Reading a nanobody interface on 3-dehydroquinate synthase

The surface covered by this nanobody, on 3-dehydroquinate synthase from Tetragenococcus, consists mainly of strands near the end of the target sequence and a neighbouring stretch of helix. It offers acidic side chains, exposed backbone and hydrophobic patches. All structures and binding outcomes here are computer predictions, not measurements.

Target sequence: MICCSKKIYQNVVFLDQTIVQQQIDEKLLDLQLLIKTGLVSDYSFLQRLFKSFPTRKQLQQSSFIAFVEDAIQLHQHYASIIASYGTTFEKAFYLTENGHLLSAHMKRLLGLLLQLFWNLELNDVTFQIKNFMLWLKKLGYLLELPATLSVGEYLEQVLTLQKEKSMLVLSDIGEIGYRQVADERTVINAIERYQKIISEI

Starting nanobody: QVQLVESGGGLVQAGGSLRLSCAASGSTFNIVSMGWYRQAPGKQRDFLAVINSRGRTNYADSVKGRFTISRDNAKNTAYLQMNSLKVEDTAVYYCAALQLGEDPSDYWGQGTQVTVSS

Backbone model:
Amino acid sequence: MICCSKKIYQNVVFLDQTIVQQQIDEKLLDLQLLIKTGLVSDYSFLQRLFKSFPTRKQLQQSSFIAFVEDAIQLHQHYASIIASYGTTFEKAFYLTENGHLLSAHMKRLLGLLLQLFWNLELNDVTFQIKNFMLWLKKLGYLLELPATLSVGEYLEQVLTLQKEKSMLVLSDIGEIGYRQVADERTVINAIERYQKIISEI
Amino acid sequence: QVQLVESGGGLVQAGGSLRLSCAASGSTFNIVSMGWYRQAPGKQRDFLAVINSRGRTNYADSVKGRFTISRDNAKNTAYLQMNSLKVEDTAVYYCAALQLGEDPSDYWGQGTQVTVSS
């Protein structure tokens, strides 16, 4: 879905042409890209999304037109970072028994969220993660890891994949920072905290 | 392309201080962060500190309170002030820069040796 500035321009322009008439499931797919854009590159953009679409009902009744120009500009500067954030966790689903059965968009969503949880294990970023996850649930995103997923196998795939290229770490929400090699403990903690928060909301 | 040149390493007594510098040259306009890592013999390269283009800093727990990263944007130079040095801080110290592009690119300096004697 996300790779380079030329592709992002084409995707955003297409969304603008059809945004008002989209079905809710299509809107969730497009909003997922906008949420990732804010998380990775611009916290105020993320905050504006929350204020504009606090629930599924507002999302159903609204368009993304107010956000399109800003998203295009953010992707012009940050496309490569936006595209690569979360991809190690996403790719690990393809390589894991019963993880590969998730749809492409679910692999991207869960991969993004697990990398965010891992990021929060590494540095002292202030982010109300439980409120963020509750917001995603209220919008209608499916957030549970598959019940049949072998977490041990998934962990092994994440650790193997990141050996080739260490993972990106945000210095703060909306602010790219650095790369870091993931160790087993921080990845385990991220997965466990994710599952705990999903059980609580 | 980006070239990174470290300076300021050397021998220092435990409890002492050193300041490392990392000057970036070349096509530096899309550098989003500069940081410091270190590698002791037989060990993996460890993250120490980073400063991004907006001035936000992050530190490894092992150096919080002792090391300070800073940046001079006019000189494209990052600094690592290392205080209260311990023998365990002995390592080759590397500067790194993360640059935006089609894929995010890492650039590394050649490294500078820091040796802390007791």

Numbering is sequential along each chain, not by an antibody scheme. Each step makes substitutions in the binder and is compared with the running best, initially the starting nanobody.

Problem 1. What do R56L and N58Q do together in CDR2?

Solution. The pair is predicted to bind far worse. Binder R56 forms salt bridges with target D172 and E175, while N58 hydrogen-bonds to target S171 and lies against Y178. Leucine removes the charge and glutamine lengthens the amide's reach. Either could be responsible, and the variant has no reliable pose to inspect.

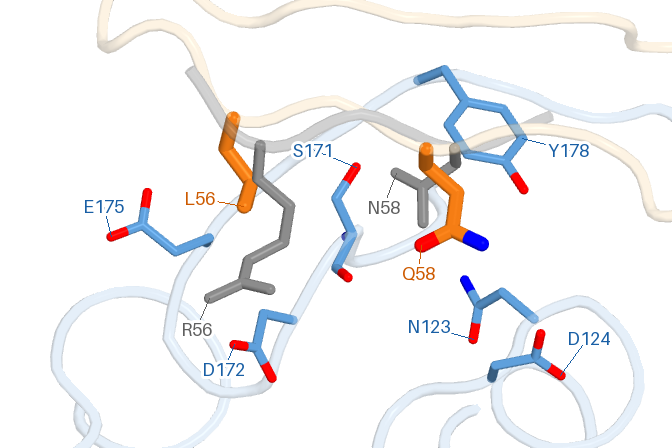
R56L and N58Q near target S171, D172, E175 and Y178, with old side chains gray, new ones orange and target residues blue. In every panel, a dashed line is a polar contact in that particular model; the description keeps to bonds found in a majority of the models.

Problem 2. How does S33I in CDR1 fare with N58W?

Solution. It comes out far behind in the prediction. Binder S33 hydrogen-bonds to the backbone of target G177, which an isoleucine side chain cannot do, and tryptophan is much bulkier than N58. The model cannot place the variant confidently, and the effects are inseparable.

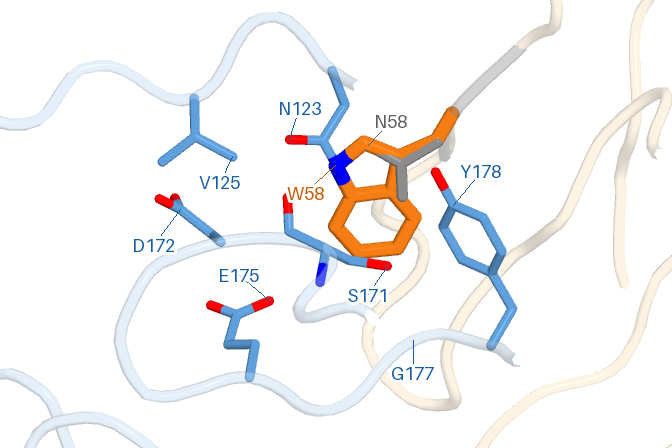
N58W laid onto the earlier pose, near target S171 and Y178.

Problem 3. What follows from V32I in CDR1 and G101S in CDR3?

Solution. Predicted binding is essentially unchanged, so the starting design stays. Binder I32 rests against target I176, which valine only grazes, and S101 keeps glycine's backbone hydrogen bond to target S80. Added contact need not bring a gain.

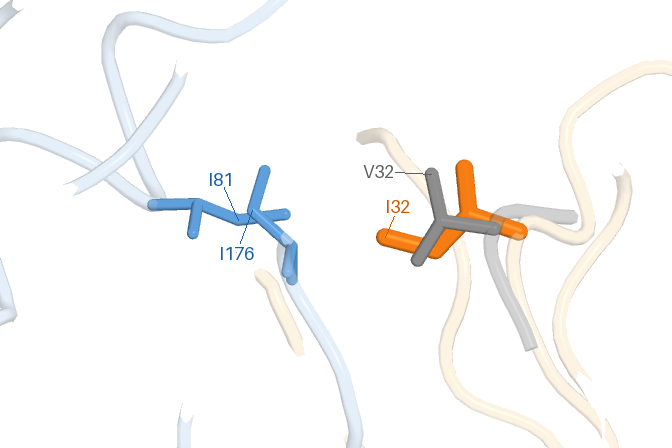
V32I with target I81 and I176.

Problem 4. What if S33T is combined with R54Y in CDR2?

Solution. This is expected to hurt greatly, and no dependable pose emerges. Tyrosine cannot reproduce binder R54's salt bridge with target E175, and threonine adds a methyl beside target G177. This step cannot apportion the loss.

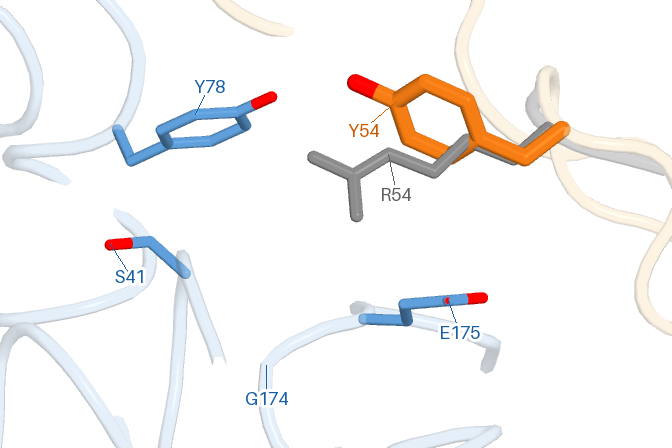
R54Y laid onto the earlier pose, near target G174 and E175.

Problem 5. How does L98I in CDR3 compare?

Solution. It is predicted to bind far better and becomes the running best. Leucine only brushes target L168 and G177 through R179, whereas isoleucine, branching nearer its backbone, settles against target I176. Binder G101 trades its hydrogen bond with target S80 for a backbone-to-backbone bond with H77. Binder L100 loses target I81, and N58 loses its bond to the S171 backbone. A better-seated CDR3 may outweigh these losses.

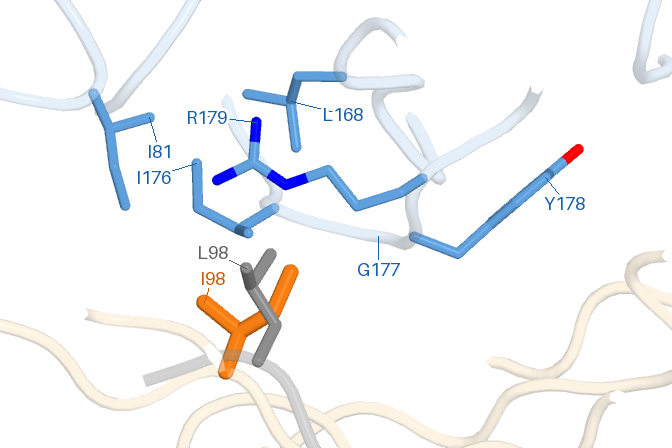
L98I with target L168, I176, G177 and R179.

Problem 6. With I98 in place, what does S33F do?

Solution. The variant falls far behind in the prediction, without a trustworthy pose. Phenylalanine removes the hydroxyl that bonds to target G177, and its ring probably cannot fit so near the strand.

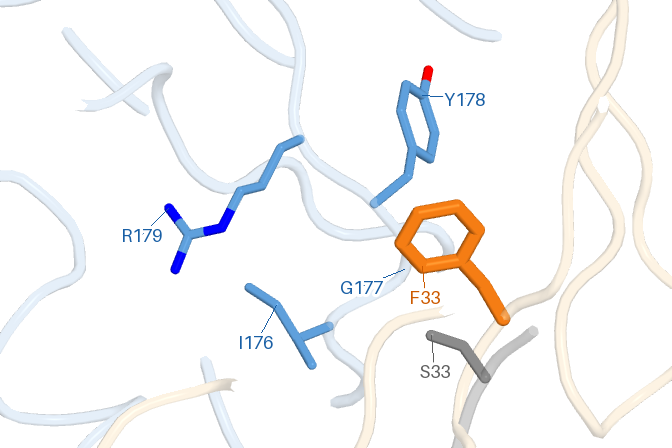
S33F beside target I176 through R179.

Problem 7. And S33R?

Solution. Binding is predicted to be far worse, and the placement is uncertain. Arginine can donate hydrogen bonds, but is probably too long to copy serine's close approach to target G177.

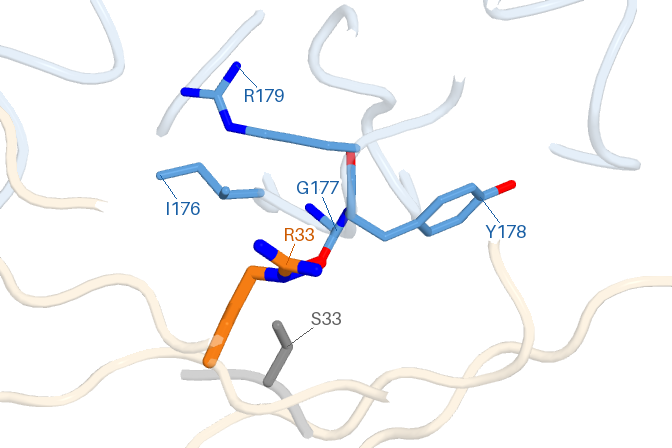
S33R beside target I176 through R179.

Problem 8. What comes of S33E with N52V in CDR2?

Solution. The pair is expected to hurt badly and yields no credible pose. Valine cannot make binder N52's hydrogen bond to target E175, and glutamate brings length and negative charge to the G177 contact. Both may contribute.

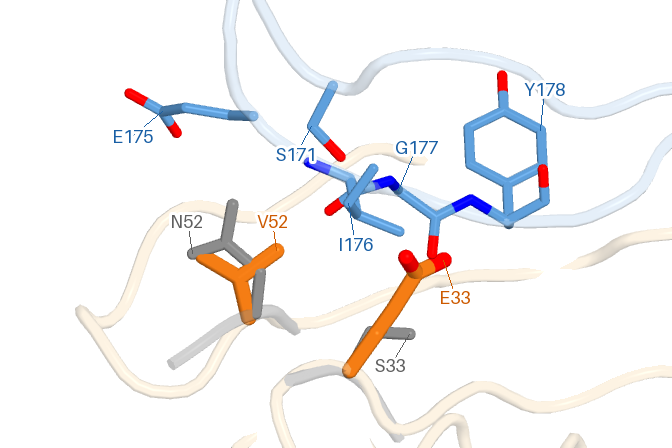
S33E and N52V laid onto the earlier pose, near target E175 and G177.

Problem 9. How do S33N and N58H perform?

Solution. They come out far behind in the prediction, with the binding geometry unresolved. Both stay polar but grow, which may spoil the original hydrogen bonds to target G177 and S171, respectively.

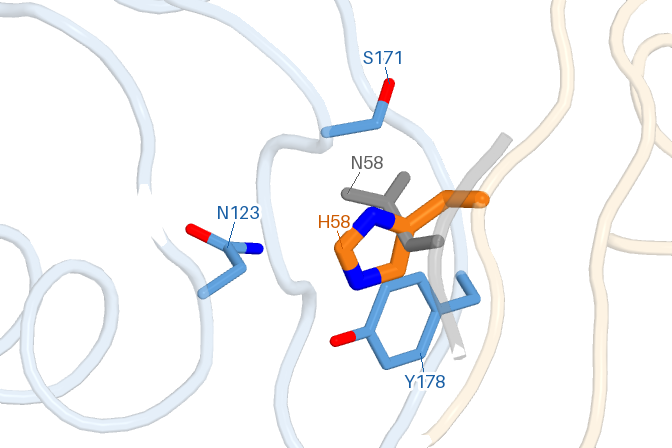
N58H with target N123, S171 and Y178.

Problem 10. What does S33T do alone?

Solution. It is predicted to bind far worse. Threonine keeps the hydrogen bond to target G177 and presses against I176 and G177. Binder P104 gains contact with target S80, but R54 loses its salt bridge with E175 and I98 loses I176. The extra methyl seems to push the binder out of position. S33T could therefore explain step 4 without R54Y.

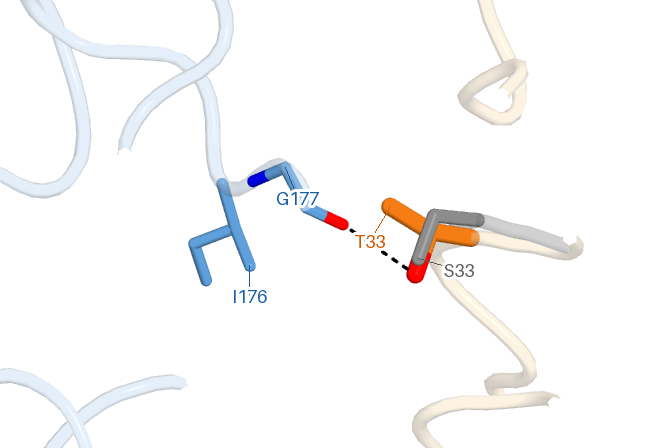
S33T with target I176 and G177.

Problem 11. What is the effect of P104S in CDR3?

Solution. It is expected to help, and joins L98I in the running best. Proline has no steady target contact at this stage. Serine hydrogen-bonds to target S80 through both backbone and side chain, and touches I81. Proline lacks both a hydroxyl and a backbone NH, so serine plausibly suits this polar spot better. Binder N58 also regains its bond to the target S171 backbone.

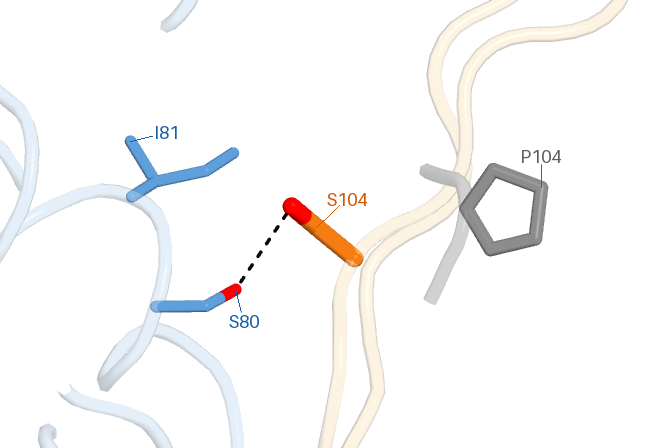
P104S with target S80 and I81, the old binder laid onto the new pose.

Problem 12. What happens with S33H and, in CDR3, E102L?

Solution. Predicted binding is far worse, and the model finds no convincing arrangement. Leucine cannot keep binder E102's hydrogen bond to target S5, and histidine puts a ring near target G177. Given the earlier results at position 33, E102L need not be the cause.

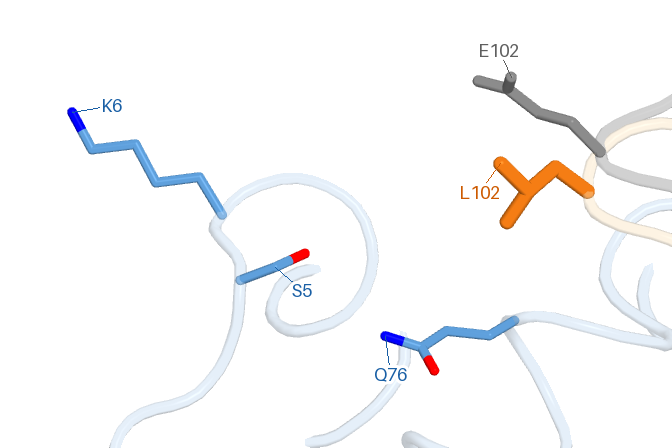
E102L with target S5, K6 and Q76.

Problem 13. How does V32D fare alongside S105K in CDR3?

Solution. The pair comes out ahead in the prediction, and both enter the running best. Binder D32 lies against target I176, as valine now does, and position 105 has no lasting target contact before or after. Elsewhere, binder N52 gains a hydrogen bond to the I176 backbone and L100 meets I176. The effect may be indirect, and neither substitution can take sole credit.

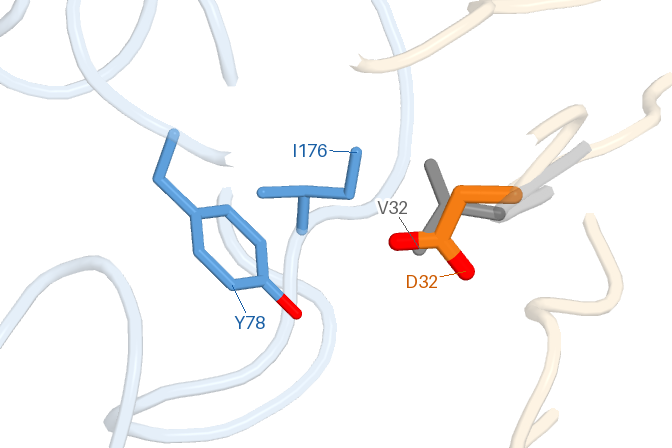
V32D with target Y78 and I176.

Problem 14. What does S104P do in this setting?

Solution. It is predicted to bind worse. Proline touches target S80 but gives up serine's hydrogen bonds there and its contact with I81, while binder L100 loses target I176. This supports the reading of step 11.

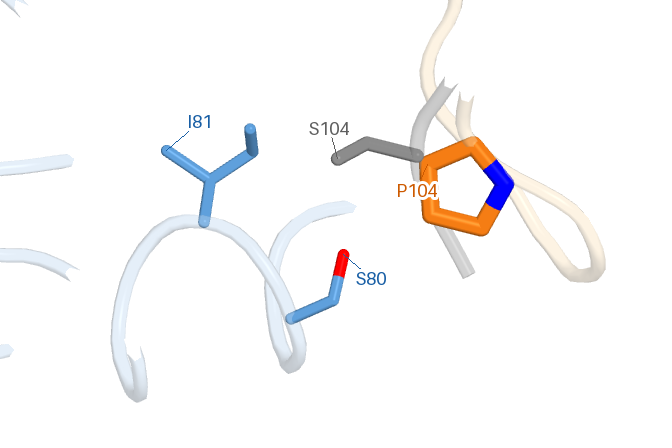
S104P with target S80 and I81.

Problem 15. What about V50T in CDR2?

Solution. It is expected to hurt. Threonine keeps valine's contacts with target G177 and Y178 and adds a hydrogen bond to the G177 backbone, so the contacts do not explain the loss. Perhaps burying a hydroxyl here costs more than the bond returns.

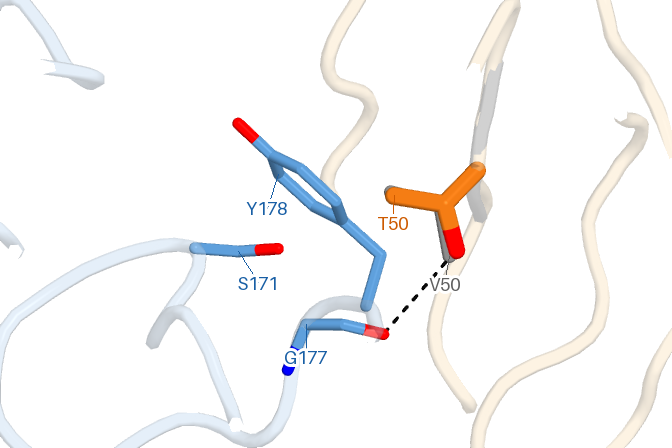
V50T with target S171, G177 and Y178.

Problem 16. How do E102R and S104P compare with the running best?

Solution. They come out behind in the prediction. Binder R102, like glutamate at this stage, only skims the target helix. P104 rests on target A79 and I81 but lacks the hydrogen bonds to S80. Since S104P alone is also predicted to hurt, arginine's role is unclear.

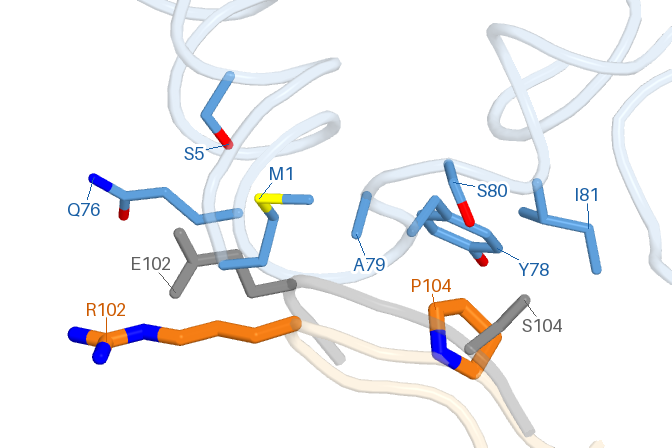
E102R and S104P near target Q76, A79, S80 and I81.

The best design overall comes from step 13 and carries V32D, L98I, P104S and S105K. It is predicted to bind far better than the start, with a confidently modelled interface.

Final nanobody: QVQLVESGGGLVQAGGSLRLSCAASGSTFNIDSMGWYRQAPGKQRDFLAVINSRGRTNYADSVKGRFTISRDNAKNTAYLQMNSLKVEDTAVYYCAAIQLGEDSKDYWGQGTQVTVSS

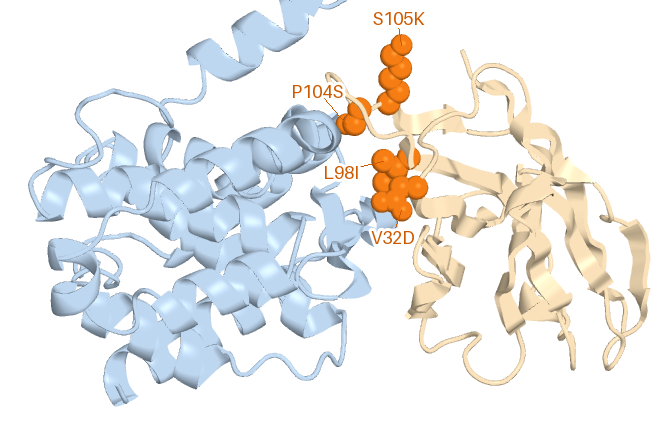
The final complex, target pale blue and binder pale orange, with side chains that differ from the start as orange spheres.

Along the target strand, the predictions favor serine at binder position 33 for the G177 backbone, isoleucine over leucine at 98 for I176, and valine over threonine at 50 beside Y178. At the helix they favor serine at 104, bonding to target S80. Binder D32 and K105 are supported only as a pair.

The favored design also keeps R54 and R56 against acidic target E175 and D172, and the short amides N52 and N58 against E175 and S171, though these positions are tested only in combinations. Binder Y37 and D106 hold target R179, F47 meets Y178, and L100 and G101 engage the helix at Y78 and H77. Above all, the predictions argue against anything larger than serine at 33, even threonine, and more moderately against proline at 104 or a hydroxyl at 50.